The target was UPF0301 protein D4R20_02445, from bacteria.

Target sequence: MKLIEPEKGKFLISAPNLGHFFRRTVIYLVEHNENGSVGFVLNKPTKFKISDVVDDFPDFDAEVHLGGPVQTELINFLHKRGDIIDGGYEIENGIFWGGNFEKLKLLAGNKELNSGDFLFFLGYAGWSANQLNDELKTNSWFVNNADKKIVFSRKTENMWQEVLKNMGGEYLLISTFPEDPSVN

Starting minibinder sequence: QRLTPAVRELELEMLDEVYEEAKDEIDDDMREQFKAARDALREDDGYSVSIYRVTDGGRTFILVVVYKRLD

Co-folded model of the target and the binder:
């Protein structure tokens, strides 16, 4: 099993003993540099779609997730349509962070977009300088290459287990751990 | 962007989830910070919250920041 360094476009996978908000989470990193890191939790979906949380957003069946506990009112989005949504930041080939929100609303209202190409987040997960590196040293997170199909998957219930299973080796065993420690 | 009340519902759910997971491990000052944040969010649509995990000197604690958002 080779070690994978954190960088934008990678997954962070919480270790099984990590608690609180980040228990059994998969995070897509969108920024990692000397000033810190930013990511979005992929597997905390809500009952709302974007048209439920943004006033005057046209009917658009794209899911809203709890991205993290920092700036809990801040809406971010990931998408595959950098070809028609300008102003975004390309994380890796074909995955974009943000962009022209008014253009997004216009195109959604004209029914020119596939909602499956978009994922919205309320809040984000943030790390200050060196914080993520320190947490990696204490084995709080595992790092793996992202999978575009997983990033945009609407089947999030077993995402943590599936990502670990796909990593193989000792991670496959970890993926089988019960969530309730009393049944170990 | 102009946000609906659904956002406030989700913000309160996030705050409550963090509190419920931490409530028996935090001190009275931190517990009061959670209560104040919850009260602010319930009383005024103009407030929002950020929750950080901070490590200092090998100790980990939670910082709850309430701020006024811009529409």
């Amino acid at each position: 099993m080779k070690l994978i360094e954190p960088e934008k476009g990678k997954f962070l996978i919480s270790a099984p003993n990590l608690g609180h908000f980040f228990r059994r989470t998969v995070i897509y990193l969108v920024e990692h540099n000397e000033n810190g890191s930013v990511g979005f939790v992929l597997n905390k979906p809500t009952k709302f779609k974007i048209s439920d949380v943004v006033d005057d957003f046209p009917d658009f069946d794209a899911e809203v997730h709890l991205g993290g506990p920092v700036q809990t009112e801040l809406i971010n989005f990931l998408h595959k349509r950098g070809d028609i949504i300008d102003g975004g930041y390309e994380i890796e080939n074909g995955i974009f962070w943000g962009g022209n929100f008014e253009k997004l609303k216009l195109l959604a209202g004209n029914k020119e977009l596939n909602s499956g190409d978009f994922l919205f987040f309320l809040g984000y997960a943030g790390w200050s300088a060196n914080q993520l590196n320190d947490e990696l040293k204490t084995n709080s997170w595992f790092v793996n290459n992202a999978d575009k199909k997983i990033v945009f998957s609407r089947k999030t219930e077993n995402m943590w287990q599936e990502v670990l299973k796909n990593m193989g080796g000792e991670y496959l065993l970890i993926s089988t751990f019960p969530e309730d420690p009393s049944v170990n | 962007q102009r946000l609906t009340p659904a956002v406030r519902e989700l913000e309160l759910e996030m705050l409550d989830e963090v509190y419920e997971e931490a409530k028996d491990e935090i001190d009275d000052d931190m517990r009061e910070q959670f209560k104040a944040a919850r009260d602010a969010l319930r009383e005024d649509d103009g407030y929002s919250v950020s929750i950080y995990r901070v490590t200092d000197g090998g100790r980990t604690f939670i910082l709850v920041v309430v701020y006024k958002r811009l529409d």

All structures and binding effects described here were computed, not measured in experiments.

The first variant changed binder leucine 3 to arginine and isoleucine 51 to valine, and scored far below the starting design, which remained the template (the best design so far). Leu3, in a loop, had rested against target Glu73, while Ile51, in the first strand, had packed against target Pro69 and shared a backbone hydrogen bond with it. The variant could not be placed reliably on the target, and neither substitution could be singled out as the cause.

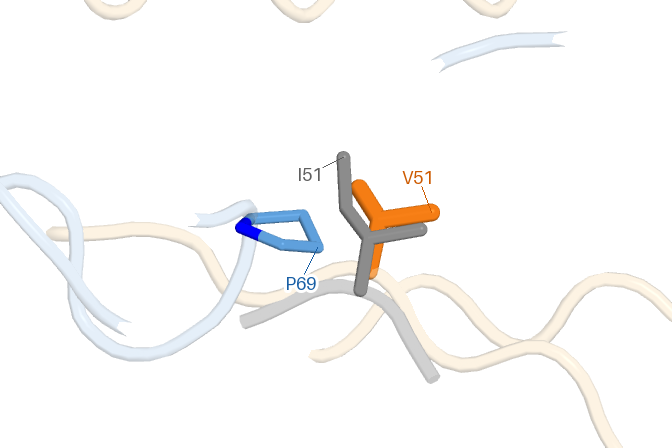
Isoleucine 51 to valine is shown beside target Pro69, with the old side chain in gray, the new one in orange and the target residue in blue. Only one of the repeated predictions is pictured each time, with dashes for its possible hydrogen bonds; the description keeps to bonds found in a majority of the models.

Changing phenylalanine 61 to lysine, in the binder's second strand, was predicted to boost binding, and this variant became the template. Neither residue made steady contact with the target, so the contacts did not explain the gain.

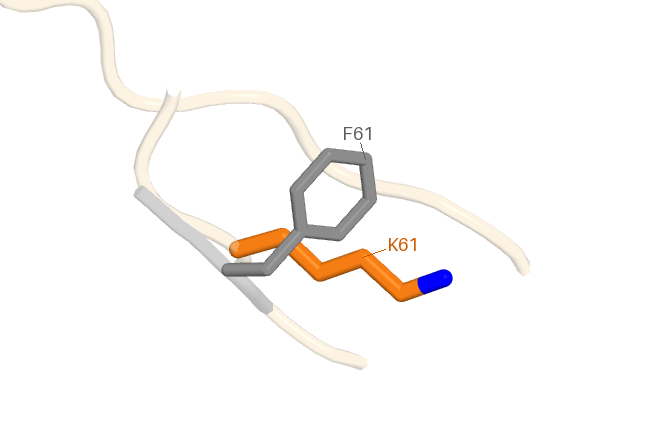
Phenylalanine 61 to lysine is shown, with no target residue near enough to be drawn.

A variant changing arginine 2 to lysine scored about level with the template and was not kept. Both loop residues lay against target Asp55 and formed a backbone-to-backbone hydrogen bond with it, an interaction that requires no particular side chain.

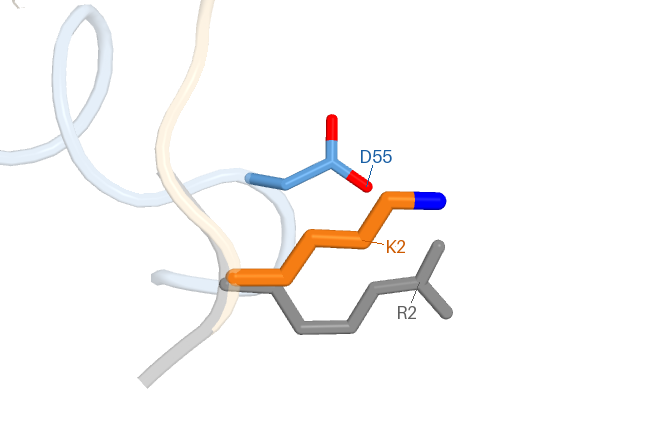
Arginine 2 to lysine is shown with target Asp55.

Together, glutamate 9 to lysine and serine 48 to asparagine were expected to hurt binding severely, and both were discarded. In the binder's first helix, Glu9 had formed a salt bridge with target Lys47 and touched target Phe48; lysine lost both contacts and brought two positive charges together. In the first strand, Ser48 had hydrogen-bonded to target Thr72 and Glu73, whereas asparagine only rested against the latter. Charge repulsion, the lost hydrogen bonds or both could have been responsible.

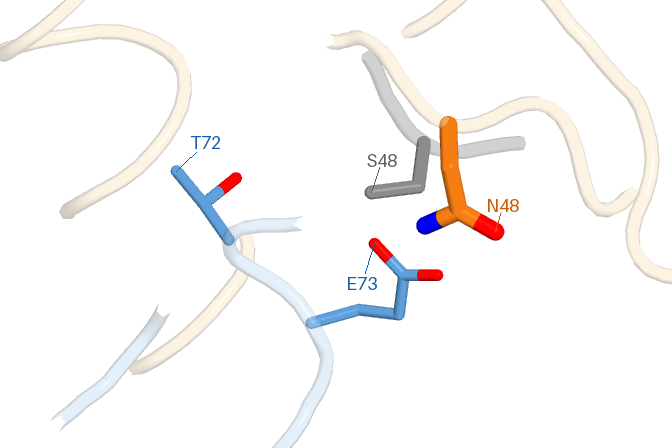
Serine 48 to asparagine is shown with target Thr72 and Glu73.

The next variant combined glutamate 21 to aspartate with isoleucine 62 to leucine; it scored above the template and replaced it. In the first helix, the shorter Asp21 kept the packing and backbone hydrogen bond to target His20, lost the bond to the backbone of target Phe21, and gained a salt bridge with target Arg23. In the second strand, Leu62 reached target His20, where isoleucine had made no steady contact. Either new interaction might have accounted for the improvement.

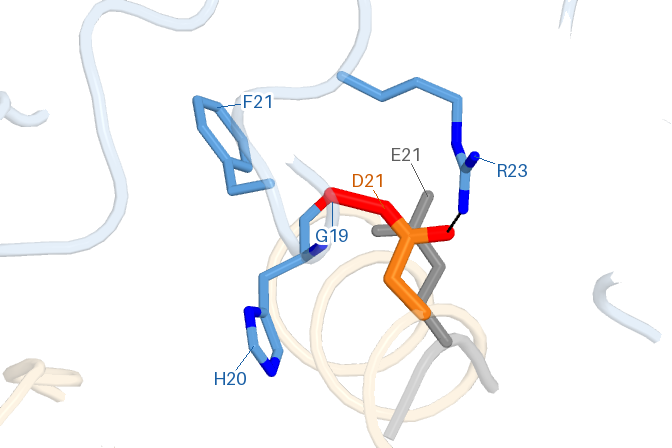
Glutamate 21 to aspartate is shown with target Gly19, His20, Phe21 and Arg23.

Changing leucine 10 to phenylalanine was predicted to diminish binding sharply, so leucine stayed. From the first helix, Leu10 had fitted among target Thr46, Phe48, Leu66 and Leu122, a largely hydrophobic patch. Phenylalanine retained only the Thr46 and Leu122 contacts, and binder Thr4, Val7 and Ser48 also lost interactions. The larger, rigid ring probably fitted poorly and disturbed the surrounding interface.

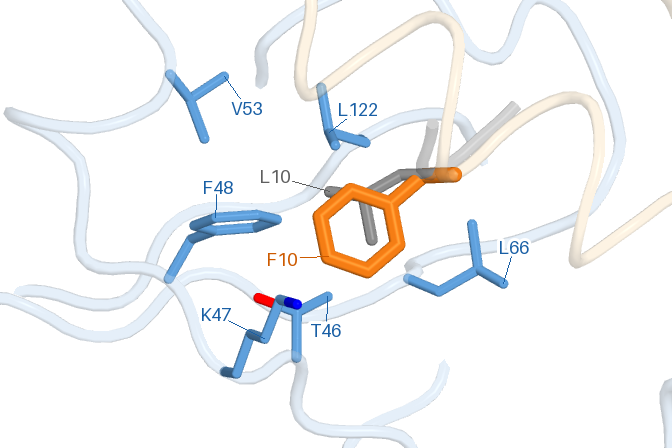
Leucine 10 to phenylalanine is shown among target Thr46, Lys47, Phe48, Val53, Leu66 and Leu122.

With glutamate 9 to tyrosine and glutamate 25 to arginine, the design scored far below the template, and neither substitution was kept. Binder Glu9 had paired with target Lys47 and touched target Phe48, and Glu25, in a binder loop, had hydrogen-bonded to target His20. No dependable bound arrangement emerged for the variant. Removing the charge partner of Lys47 was again a plausible cause, but its effect was not isolated.

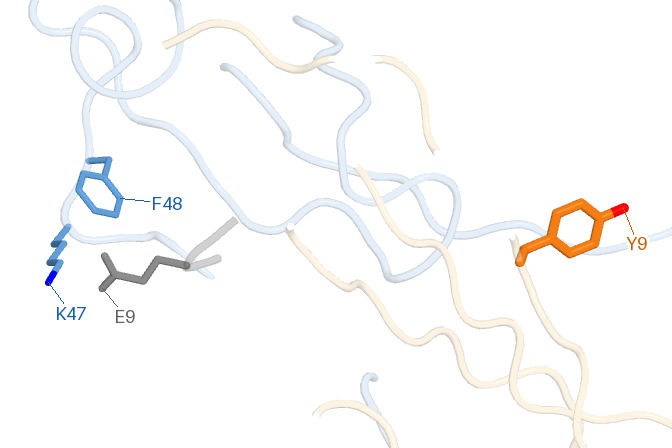
Glutamate 9 to tyrosine is shown with target Lys47 and Phe48, the variant being overlaid on the template's pose.

The substitution of glutamate 11 to glutamine, in the first helix, was expected to help binding and entered the template. Glu11 had hydrogen-bonded to and packed against target Thr72, but its negative charge lay close to that of target Glu73. Glutamine, similar in size but neutral, preserved both Thr72 interactions. Relief of the repulsion probably outweighed losses elsewhere, including the hydrogen bond from binder Ser48 to target Thr72.

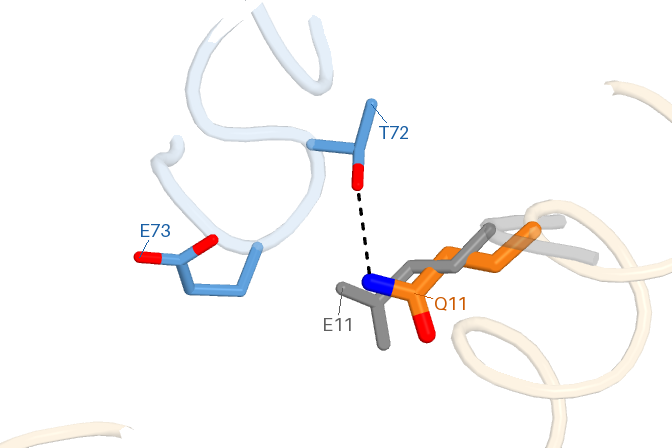
Glutamate 11 to glutamine is shown with target Thr72 and Glu73.

Changing glutamine 1 to methionine left predicted binding essentially unchanged, and the template stood. At the binder's N-terminus, glutamine had touched only target Phe101, while methionine also reached target Val54 and Ile75. The added hydrophobic contact may have counted for little because chain ends tend to be mobile.

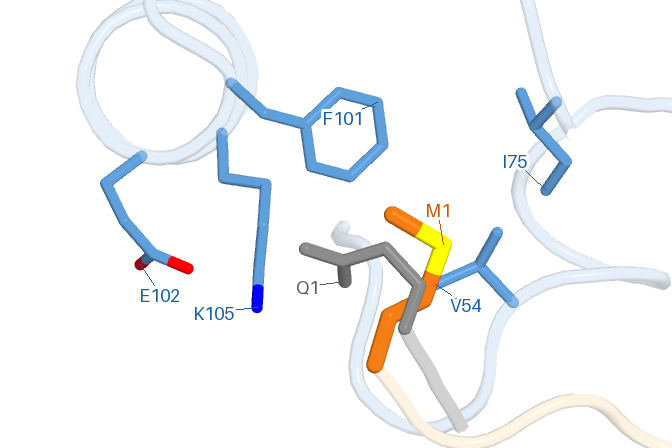
Glutamine 1 to methionine is shown with target Val54, Ile75, Phe101, Glu102 and Lys105.

A variant changing tyrosine 67 to methionine scored below the template and was dropped. From the second strand, Tyr67 had both packed against and hydrogen-bonded to target Glu73. Methionine made no steady target contact, and binder Ser48 also lost its packing against Glu73. This suggested that the ring and its hydroxyl suited the acidic site better than a flexible, nonpolar chain.

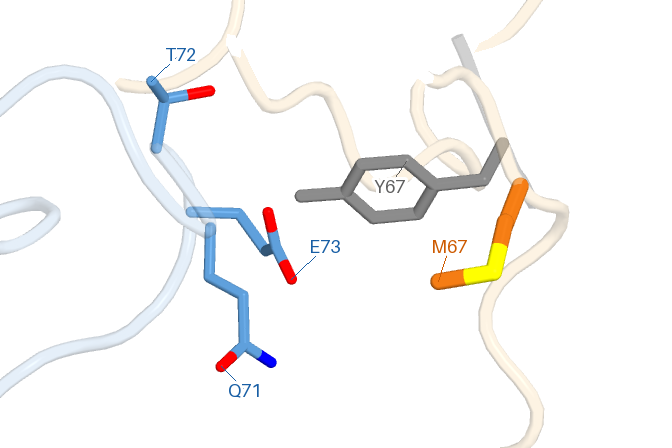
Tyrosine 67 to methionine is shown with target Gln71, Thr72 and Glu73.

Pairing alanine 6 to isoleucine with glutamine 11 to glutamate was predicted to diminish binding, and the template was retained. In the first helix, Ile6 kept alanine's contact with target Phe48 and added target Asp52, while Glu11 returned a negative charge to the vicinity of target Glu73. The salt bridge between binder Glu9 and target Lys47 also disappeared. Renewed repulsion would fit the earlier result at position 11, although the effect of Ile6 remained unresolved.

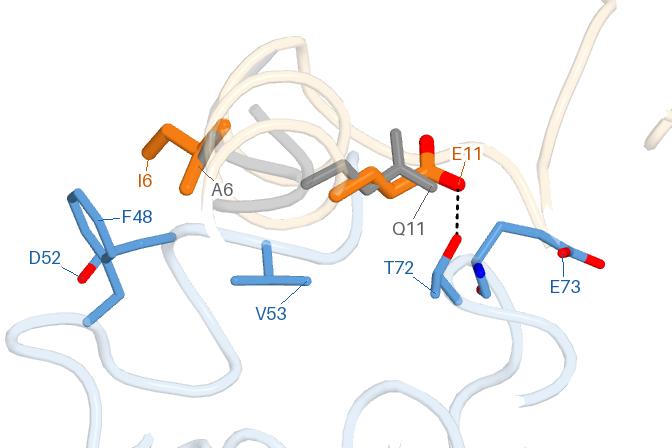
Glutamine 11 to glutamate and alanine 6 to isoleucine are shown with target Phe48, Asp52, Val53, Thr72 and Glu73.

Arginine 69 to lysine was expected neither to help nor to hurt appreciably, and was not adopted. In the binder's C-terminal loop, both long, positively charged side chains lay against target Glu73 and appeared interchangeable.

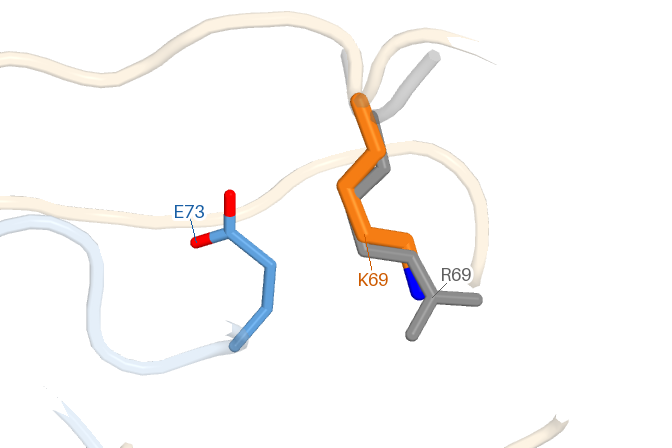
Arginine 69 to lysine is shown with target Glu73.

Changing isoleucine 51 to glutamine gave a variant that scored far below the template and was set aside. The backbone hydrogen bond to target Pro69 persisted, so the local contact did not explain the drop. Contacts shifted elsewhere, with some gained and others lost, including the bond from binder Asp21 to the backbone of target His20. Isoleucine, which is hydrophobic and favors strands, may have supported the binder's own fold.

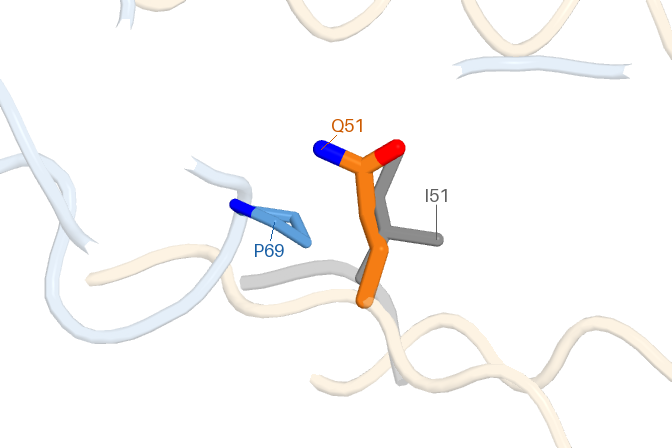
Isoleucine 51 to glutamine is shown with target Pro69.

The combination of arginine 2 to isoleucine and leucine 62 to phenylalanine was expected to hurt binding and was not carried forward. Binder Ile2 kept the backbone bond with target Asp55 and added packing there, and binder Phe62 still touched target His20. Despite some new packing along the first helix, binder Leu3 lost contact with target Ile75, as did binder Ala22 with target His20. Either substitution might have disturbed its neighbors.

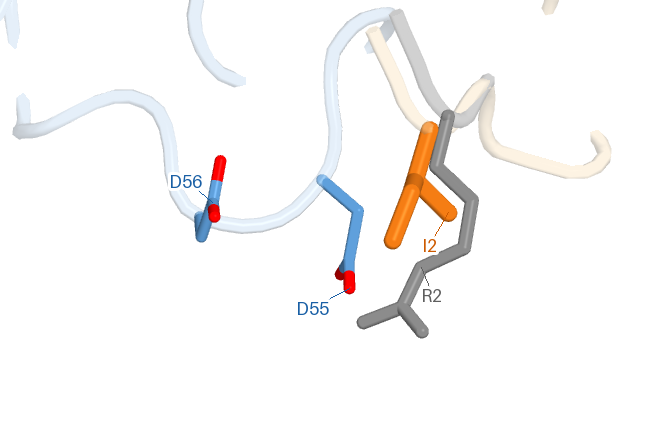
Arginine 2 to isoleucine is shown with target Asp55 and Asp56.

Arginine 2 to lysine, now joined by arginine 8 to glutamine, made no clear difference to predicted binding, and the template was unchanged. Binder Lys2 maintained the backbone bond with target Asp55 and leaned against that residue. Position 8, in the first helix, had no steady target contact with either side chain.

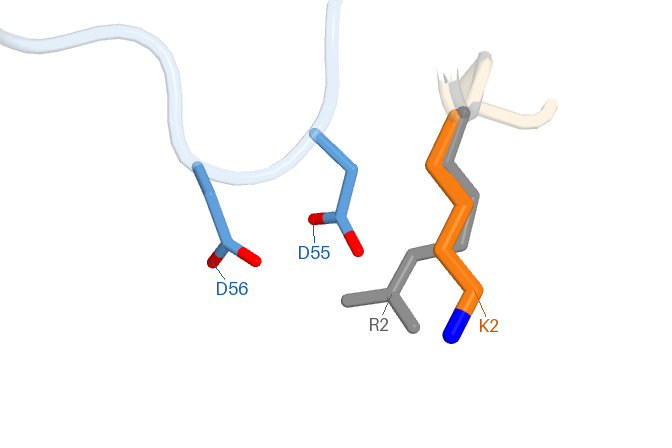
Arginine 2 to lysine is shown with target Asp55 and Asp56.

The best design overall carried glutamate 11 to glutamine, glutamate 21 to aspartate, phenylalanine 61 to lysine and isoleucine 62 to leucine. It scored far above the starting design, and its interface was predicted with confidence.

Final sequence: QRLTPAVRELQLEMLDEVYEDAKDEIDDDMREQFKAARDALREDDGYSVSIYRVTDGGRTKLLVVVYKRLD

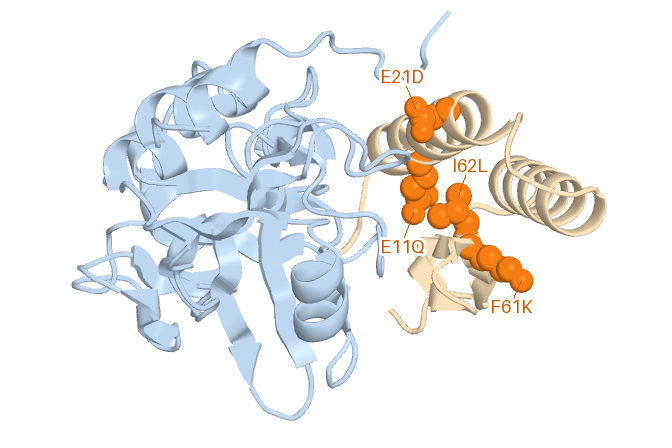
The final complex is shown with the target in pale blue, the binder in pale orange and the side chains that differ from the start as orange spheres.

Along the binder's first helix, the predictions favored leucine at position 10 for the patch around target Phe48 and Leu66, and a neutral hydrogen-bonding side chain at position 11, beside target Thr72 and Glu73. They were also consistent with acidic residues at positions 9 and 21, facing target Lys47 and Arg23, and with leucine at strand position 62 against target His20, although these positions were only changed alongside others.

In the favored design, binder residues 48 to 52 ran along target Pro69 to Glu73, held partly by backbone hydrogen bonds. Isoleucine was preferred at position 51, tyrosine at 67 and, less certainly, serine at 48, the last two offering hydroxyls to target Glu73. Positions 1, 2, 8 and 69 tolerated some substitutions without benefit. The predictions argued against an aromatic ring at position 10, a negative charge at 11, a polar glutamine at 51 and, more tentatively, removal of the acid at 9.